# Editing an antibody Fv against a PadR family regulator

The binder covers a mostly helical surface of a PadR family transcriptional regulator from an unclassified Phenylobacterium, together with neighbouring strands and loops. This surface mixes hydrophobic side chains, exposed backbone and charges of both signs.

Target sequence: MPEAIEIQLKKGALELCVLALLSHQDSYAYEIASRLADAIGMGEGTIYPLMRRLQGDGLVETYLVESPSGPPRKYYRLSESGRKTFEGQKDAWTSFSGAVDQIVFGGAE

Starting Fv: VH: EVQLVESGGGLIQPGGSLRLSCVVSGFTISSYDVSWIRQAPGKGLEWVSVILDILGTFYADSVKGRFTISRDSSQNTLYLQMNSLRAEDTAVYYCARNNFGFDAWGQGTLVTVSS VL: DIQMTQSPSPLSASVGDRVTITCQASQDIDSVLNWYQQKPGKAPKLLIHDFDKLHAGVPSRFSGSGSGTDFTFTISSLQPEDIATYYCQQSDEYPLTFGGGTKVEIK

Predicted complex (target, then binder):
Amino acid sequence: MPEAIEIQLKKGALELCVLALLSHQDSYAYEIASRLADAIGMGEGTIYPLMRRLQGDGLVETYLVESPSGPPRKYYRLSESGRKTFEGQKDAWTSFSGAVDQIVFGGAE
Amino acid sequence: EVQLVESGGGLIQPGGSLRLSCVVSGFTISSYDVSWIRQAPGKGLEWVSVILDILGTFYADSVKGRFTISRDSSQNTLYLQMNSLRAEDTAVYYCARNNFGFDAWGQGTLVTVSS
Amino acid sequence: DIQMTQSPSPLSASVGDRVTITCQASQDIDSVLNWYQQKPGKAPKLLIHDFDKLHAGVPSRFSGSGSGTDFTFTISSLQPEDIATYYCQQSDEYPLTFGGGTKVEIK
């Protein structure tokens, strides 16, 4: 089924996508979940628990940002370990996806 | 139009089993997280279970080991198999779509566990 | 498991009053908190998601605020049709959990 294939592709790229968003900009949970829902249809029911796991694995850190209208908001940023992991995953993805594309589309003119 | 329709509720004796169904339309069951949520008569809401594509299944502590969530994407249907039912499982059972909050709910199906 | 504590419960107010309901989580829930309205015999309706975001079609007299563990739901001017029970709910960690509810009644 096309849906089952799409789910497997999302599963393989989930952590990479979260780390990539944070490599460009520190962010808060709703913003990350909203962006991934829009971009690849990844549900917030998966993203919100994933952020807690990434923090437990030491790949992201949190800090508080002052809010004009209330209590401070919690932001995520890549840790040193998270940045190294992201770069490695990015390189592996680039190499693997390039090789797959050559096979799938190779020989075309 | 988004719709969720629960069925399979009824009167059952303690220790019995029931299977609830939730047929969805207006969206594909695998594109969103759909949960079972229950409400005992005169009481508040209790989240029961969800099945996720990537993270698997989760259950409230009150139902772990007795309830099993499953789905059939070809039928656009969510199921809740309820075994070893107890009086405290008496409730209206809703299915609800989670899309940044439970933004669509069914009408509910009543399960009564009584001798 | 994350416990969600609502107060007050119940709450009596007059039409036109500003109504405030609070919800406290037993741990930081990263502002992943929703508010629902439920009328007798009906399924709940989503009002606010992710603590302060108004769901489509919900009147602007409803609002939410807070962060971390402490959240507030406000009706700026209570209308007769707002008589209902209100629930908070966290989506940060499984199992998902609801507050005990706040029944809002007219004095």
């Amino acid at each position: 089924m096309p849906e089952a294939i799409e789910i497997q592709l999302k599963k393989g790229a989930l952590e990479l996508c979260v780390l990539a968003l944070l490599s460009h900009q520190d962010s808060y949970a709703y913003e990350i979940a909203s962006r991934l829902a829009d971009a690849i249809g990844m549900g917030e029911g998966t993203i919100y628990p994933l952020m807690r796991r990434l923090q437990g694995d030491g790949l992201v850190e949190t800090y508080l940002v002052e809010s004009p209208s209330g209590p401070p908001r919690k932001y995520y940023r890549l840790s040193e370990s998270g940045r190294k992991t992201f770069e490695g995953q990015k390189d592996a993805w680039t190499s693997f996806s390039g090789a797959v594309d050559q096979i799938v589309f190779g020989g075309a003119e | 139009e988004v719709q969720l329709v629960e069925s399979g509720g009824g009167l059952i004796q303690p220790g019995g089993s029931l299977r609830l169904s939730c047929v969805v339309s207006g969206f594909t069951i695998s594109s969103y997280d759909v949960s079972w949520i229950r409400q005992a008569p005169g009481k508040g809401l209790e989240w029961v279970s969800v099945i996720l594509d990537i993270l698997g299944t989760f259950y409230a502590d009150s139902v772990k080991g007795r309830f099993t969530i499953s789905r059939d994407s070809s039928q656009n249907t969510l199921y809740l198999q309820m075994n070893s039912l107890r009086a405290e499982d008496t409730a209206v059972y809703y299915c609800a779509r989670n899309n940044f909050g439970f933004d669509a709910w069914g009408q509910g199906t009543l399960v009564t566990v009584s001798s | 498991d994350i416990q969600m504590t609502q107060s007050p419960s119940p709450l009596s107010a007059s039409v036109g009053d500003r109504v405030t309901i609070t919800c406290q989580a037993s741990q930081d829930i990263d502002s992943v908190l929703n508010w629902y309205q439920q009328k007798p015999g009906k399924a709940p309706k989503l009002l606010i998601h992710d603590f302060d975001k108004l769901h489509a079609g919900v009147p602007s007299r409803f609002s939410g605020s807070g962060s971390g563990t402490d959240f507030t739901f406000t009706i700026s001017s209570l209308q007769p049709e707002d008589i209902a029970t209100y629930y908070c709910q966290q989506s940060d960690e499984y199992p998902l959990t609801f507050g005990g509810g706040t029944k809002v009644e007219i004095k």

All structures and outcomes here are model predictions that no experiment has verified. Numbering is sequential along each chain, and binder residues are marked heavy-chain or light-chain.

## Heavy-chain p.Asp53Glu, p.Asn99Gly and p.Phe100Val

According to the prediction, this mutant binds far worse than the starting design, which remains the current lead. Heavy-chain Phe100, in CDR-H3, originally rests on target Tyr30, Ala33, Ser34, Ala37 and Glu44. Valine probably cannot span that patch, but the mutant cannot be placed reliably, and any of the edits could be responsible.

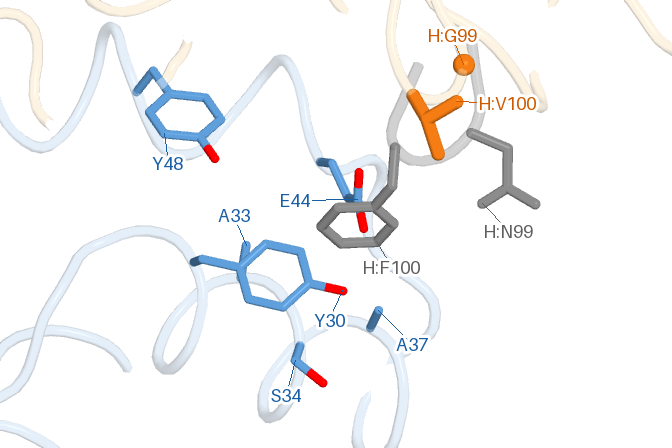
Heavy-chain p.Phe100Val and p.Asn99Gly near target Tyr30, Ala33 and Glu44, with old side chains gray, new ones orange and target residues blue. Throughout, dashed lines are the polar contacts of just the one model drawn; the description keeps to bonds found in a majority of the models.

## Heavy-chain p.Thr28Ala and light-chain p.Asp30Glu

With this pair, predicted binding gets worse, and both edits are dropped. Light-chain Glu30 in CDR-L1 keeps aspartate's hydrogen bond to target Tyr76 and adds a salt bridge to target Lys74. Heavy-chain position 28 loses only a faint contact with target Glu3. These contacts do not explain the decline.

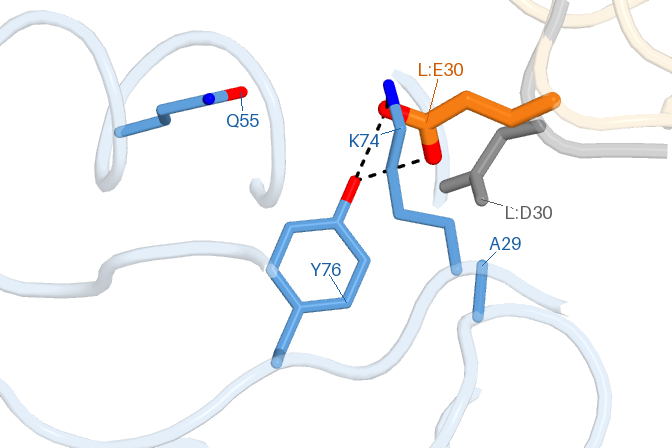
Light-chain p.Asp30Glu beside target Lys74 and Tyr76.

## Light-chain p.Leu96Tyr

The p.Leu96Tyr edit pushes predicted binding upward, and the mutant becomes the current lead. In CDR-L3, leucine makes no steady target contact, while tyrosine just brushes target Gly45. Heavy-chain Asp33 meanwhile loses its hydrogen bond to that glycine. The contacts leave the gain unexplained, although the larger ring may support neighbouring loops.

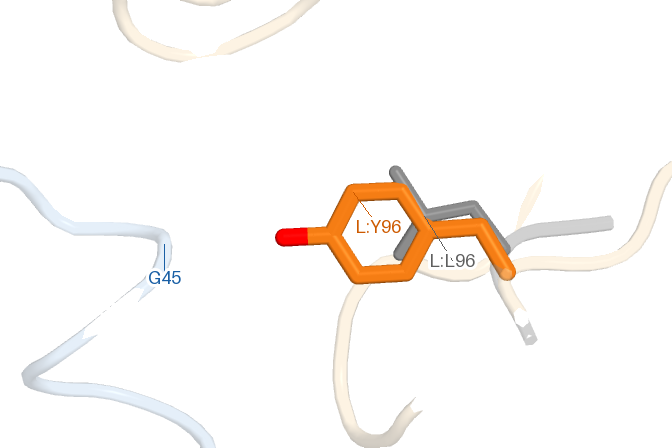
Light-chain p.Leu96Tyr beside target Gly45.

## Light-chain p.Asp30Ser and p.Asp92Ser

The model has this mutant binding worse than the current lead, so it is set aside. Light-chain Ser30 still hydrogen-bonds to target Tyr76 but no longer packs against it. In CDR-L3, light-chain Ser92 reduces a salt bridge with target Arg52 to a hydrogen bond. Serine may be too small to compensate for either loss.

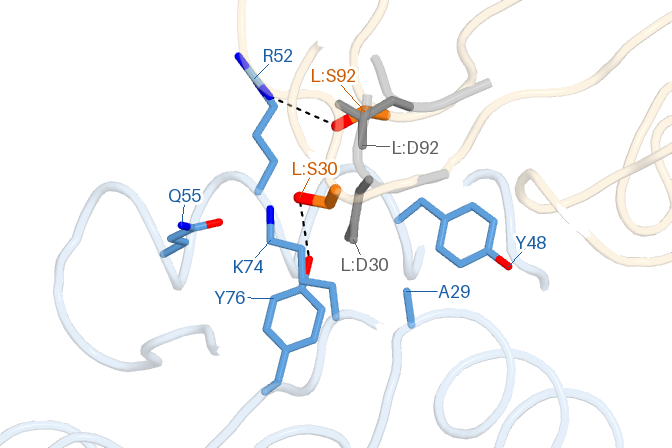
Light-chain p.Asp30Ser and p.Asp92Ser near target Arg52 and Tyr76.

## Light-chain p.Asp28Trp and p.Val32Met

For these CDR-L1 edits, predicted binding stays about where it was, and neither is kept. Light-chain Trp28 gives up aspartate's salt bridge to target Lys74 and only grazes target Leu64. Light-chain Met32 lies against target Tyr48, as valine does. Hydrogen bonds gained and lost elsewhere may roughly cancel.

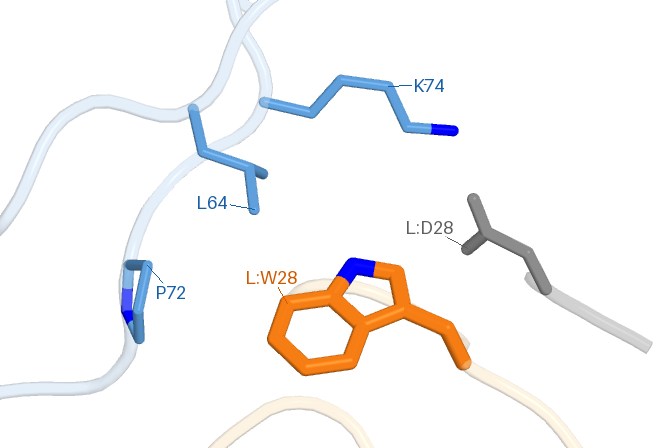
Light-chain p.Asp28Trp near target Leu64, Pro72 and Lys74.

## Heavy-chain p.Gly56Asp and light-chain p.Phe51Ala

Together, these edits raise predicted binding, and both enter the current lead. Heavy-chain Asp56 gives CDR-H2 a salt bridge to target Lys11, where glycine has no steady contact. Light-chain Ala51 removes a ring that only skims target Pro71 and Arg73. Heavy-chain Asp33 also regains its bond to target Gly45. The new charge pair is a plausible cause, but it is not tested alone.

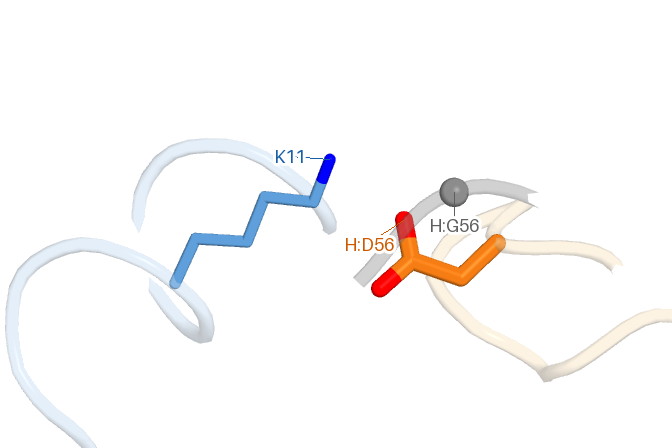
Heavy-chain p.Gly56Asp beside target Lys11.

## Light-chain p.Lys53Arg

According to the prediction, the p.Lys53Arg mutant binds much like the current lead, and lysine stays. Either side chain in this CDR-L2 position lies against target Tyr30 and holds a positive charge near target Arg73. The swap preserves both the packing and the likely repulsion.

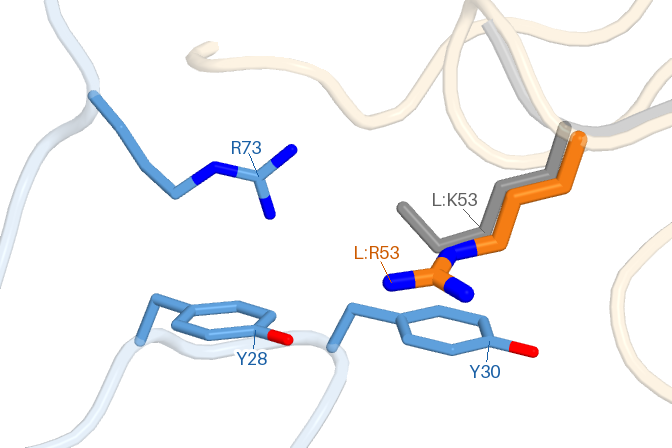
Light-chain p.Lys53Arg near target Tyr28, Tyr30 and Arg73.

## Heavy-chain p.Leu55Asn and p.Gly101Leu, light-chain p.Tyr96Glu

Here, predicted binding gets far worse, and the mutant is discarded. In the current lead, heavy-chain Leu55 packs against target Ile7, while heavy-chain Gly101 and light-chain Tyr96 sit just within reach of target Glu44 and Gly45, respectively. The edits could spoil hydrophobic packing, crowd CDR-H3 or bring acids together. No dependable pose emerges to distinguish these possibilities.

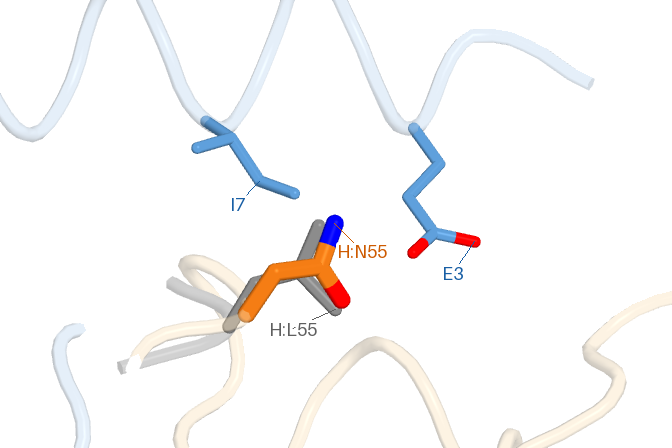
Heavy-chain p.Leu55Asn, overlaid on the earlier pose, near target Glu3 and Ile7.

## Heavy-chain p.Asp33Gln and p.Leu55Met, light-chain p.Ser91Leu

These edits drive predicted binding sharply downward and are not retained. Beforehand, heavy-chain Asp33 in CDR-H1 hydrogen-bonds to the target Gly45 backbone, heavy-chain Leu55 meets target Ile7, and light-chain Ser91 grazes target Tyr48. Longer side chains may not fit, but the mutant's placement is too uncertain to tell.

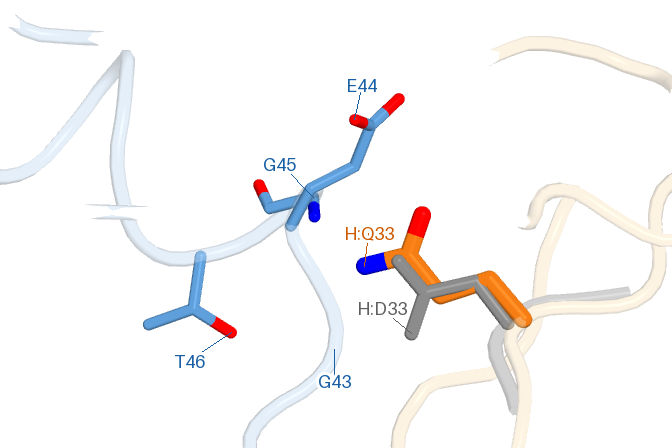
Heavy-chain p.Asp33Gln, overlaid on the earlier pose, near target Gly43 to Thr46.

## Heavy-chain p.Asp53Asn and p.Asn98Ser, light-chain p.Asp92Trp

This mutant is predicted to bind better than the current lead and replaces it. Light-chain Trp92 trades the salt bridge with target Arg52 for packing against Arg52 and Tyr48, while keeping its backbone hydrogen bond. A broad ring suits both aromatic and arginine side chains, and offers surface that serine lacks.

Heavy-chain Asn53 gives up a salt bridge to target Lys10 and shifts its hydrogen bond from the backbone of target Gly43 to that of Gly41. Heavy-chain Ser98 loses a marginal contact with target Glu44. The credit belongs to the edits as a group.

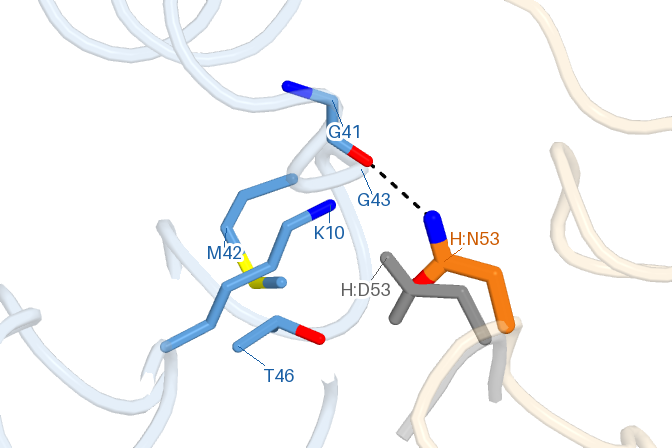
Heavy-chain p.Asp53Asn near target Lys10, Gly41 and Gly43.

## Light-chain p.Ser91Asn and p.Tyr94Phe

With these CDR-L3 edits, predicted binding hardly moves, and the current lead stands. Light-chain Asn91 gains a hydrogen bond to target Glu44. Light-chain Phe94, lacking tyrosine's hydroxyl, still packs against target Gly45 but loses the hydrogen bond to its backbone and the contact with target Pro49. Gain and loss may offset each other.

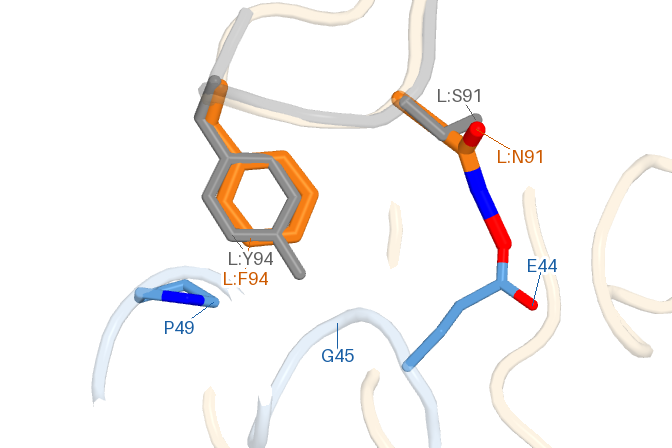
Light-chain p.Tyr94Phe and p.Ser91Asn near target Glu44, Gly45 and Pro49.

## Heavy-chain p.Ile54Met and light-chain p.Tyr94Trp

This pair moves predicted binding in neither direction and is not adopted. Heavy-chain Met54 retains packing with target Ile7, Lys11 and Met42, exchanging Thr46 for Lys10. Light-chain Trp94 keeps the hydrogen bond to target Gly45 but leaves Pro49. Both positions appear to tolerate similar chemistry in a different shape.

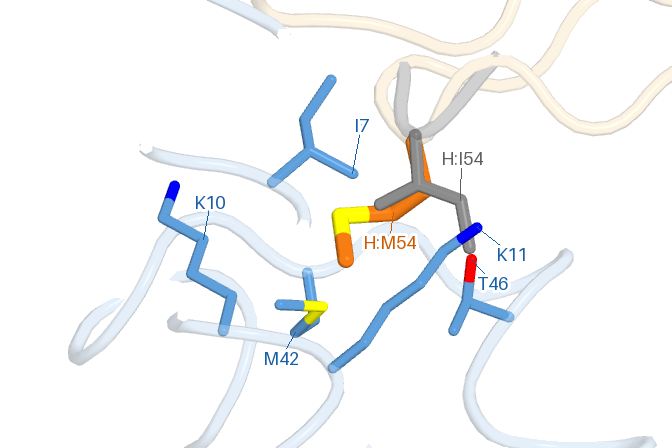
Heavy-chain p.Ile54Met among target Ile7, Lys10, Lys11, Met42 and Thr46.

## Heavy-chain p.Asp33Val and p.Phe100Gln, light-chain p.Asp50Tyr

By the model's account, this mutant binds far worse than the current lead, and it is dropped. Heavy-chain Val33 loses the hydrogen bond to target Gly45. Heavy-chain Gln100 bonds to target Ser34 and Glu44 but no longer covers Ala33 and Ala37. Light-chain Tyr50 extends its packing from target Tyr30 to Tyr28, and CDR-H2 contacts rearrange. Uncovering the alanines is one likely cost, as suspected for valine at heavy-chain position 100.

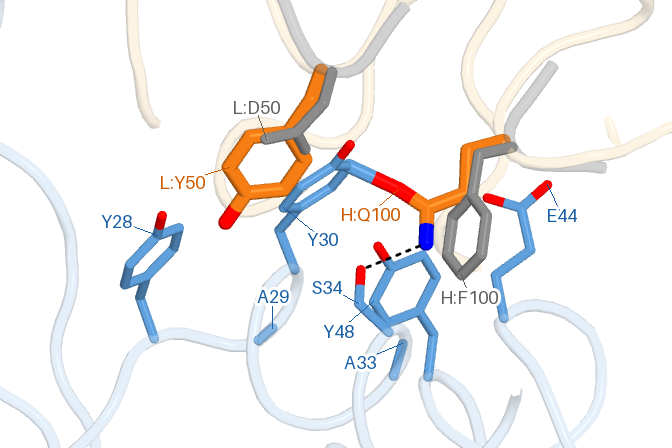
Heavy-chain p.Phe100Gln and light-chain p.Asp50Tyr near target Tyr28, Tyr30, Ser34 and Glu44.

## Heavy-chain p.Leu55Phe and p.Gly101Ser, light-chain p.His49Arg

For this combination, predicted binding gets far worse, so none of it is kept. Heavy-chain Phe55 still meets target Ile7, and heavy-chain Ser101 still grazes target Glu44. In the framework, light-chain Arg49 replaces packing against target Tyr30 with a hydrogen bond. Heavy-chain Asp33 now lies near target Glu44, suggesting repulsion, but the contacts do not clearly account for so large a fall.

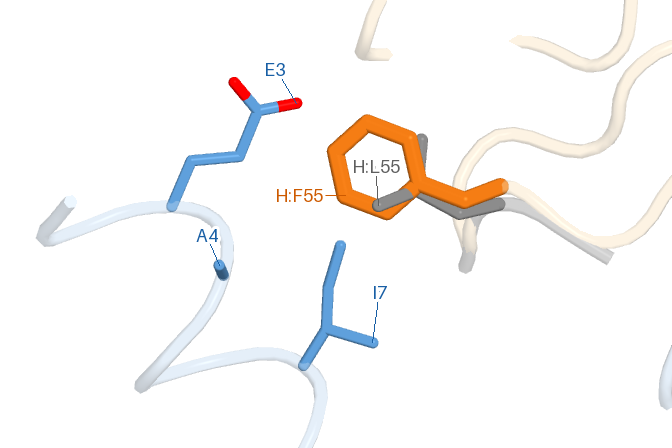
Heavy-chain p.Leu55Phe near target Glu3, Ala4 and Ile7.

## Light-chain p.Lys53Arg

Applied to the updated lead, p.Lys53Arg again leaves predicted binding about level and is not kept. Arginine reproduces lysine's packing against target Tyr30 and its closeness to the like-charged target Arg73.

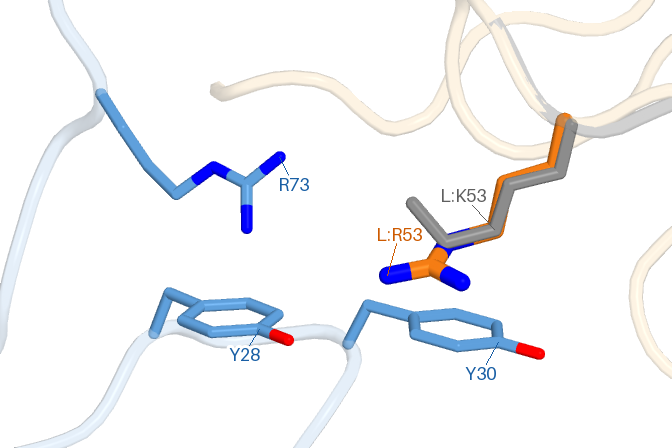
Light-chain p.Lys53Arg with target Tyr28, Tyr30 and Arg73.

## Heavy-chain p.Gly101Glu

According to the prediction, the p.Gly101Glu mutant binds far worse than the current lead, so glycine stays. Glycine lies just beside target Glu44, whereas glutamate makes no steady target contact. Heavy-chain Asp33, heavy-chain Asp56 and light-chain Glu93 lose their bonds to target Gly45, Lys11 and Arg52, respectively.

This single edit therefore disturbs much of the interface. The mutants carrying leucine or serine here also fare badly, albeit with other edits, so CDR-H3 may need glycine's small size or backbone freedom.

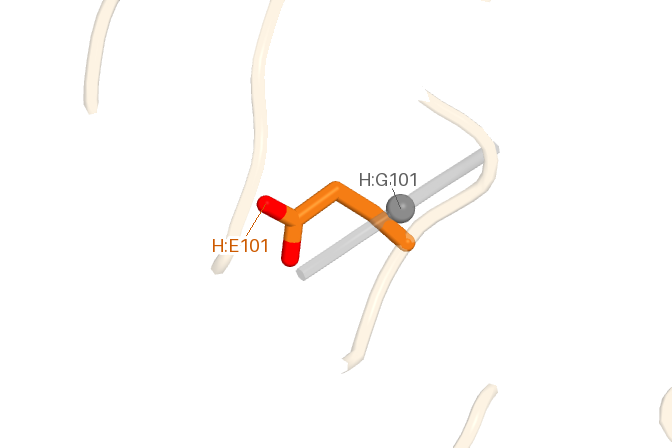
Heavy-chain p.Gly101Glu, with the old binder overlaid on the new pose and no target residue near enough to draw.

## The resulting design

The best design carries heavy-chain p.Asp53Asn, p.Gly56Asp and p.Asn98Ser with light-chain p.Phe51Ala, p.Asp92Trp and p.Leu96Tyr. It is predicted to bind far better than the starting Fv, and its interface is modelled with confidence.

Final Fv: VH: EVQLVESGGGLIQPGGSLRLSCVVSGFTISSYDVSWIRQAPGKGLEWVSVILNILDTFYADSVKGRFTISRDSSQNTLYLQMNSLRAEDTAVYYCARSNFGFDAWGQGTLVTVSS VL: DIQMTQSPSPLSASVGDRVTITCQASQDIDSVLNWYQQKPGKAPKLLIHDADKLHAGVPSRFSGSGSGTDFTFTISSLQPEDIATYYCQQSWEYPYTFGGGTKVEIK

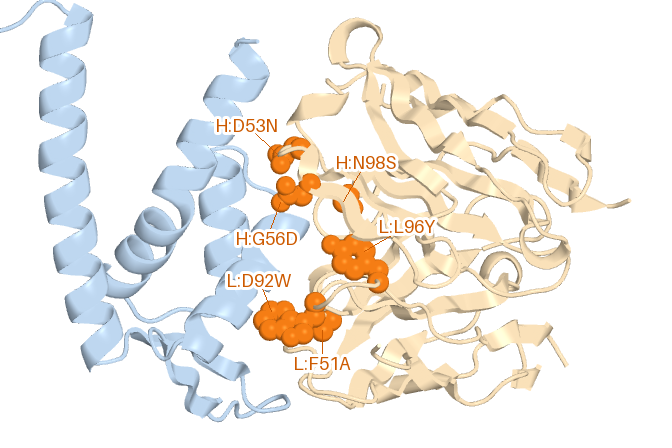
The final complex, with the target pale blue, the binder pale orange and side chains that differ from the start as orange spheres.

## What the target wants from a binder

The predictions favor hydrophobic cover over the target's helices. Heavy-chain Phe100 spans target Tyr30, Ala33 and Ala37, heavy-chain Ile54 and Leu55 meet target Ile7, and light-chain Trp92 lies against target Tyr48 and Arg52. In CDR-L3, they also favor tyrosine over leucine at light-chain position 96.

Polar contacts complete the modelled interface. Heavy-chain Asp33 and light-chain Tyr94 hydrogen-bond to the target Gly45 backbone, and light-chain Asp30 to target Tyr76. Acidic heavy-chain Asp56 and light-chain Glu93 pair with target Lys11 and Arg52. Heavy-chain position 54 appears to accept methionine, and light-chain position 94 other aromatic rings.

The clearest predicted warning is against replacing heavy-chain Gly101. The predictions also discourage changing heavy-chain Asp33, Leu55 or Phe100, or light-chain Asp30, although those positions are only ever edited alongside others.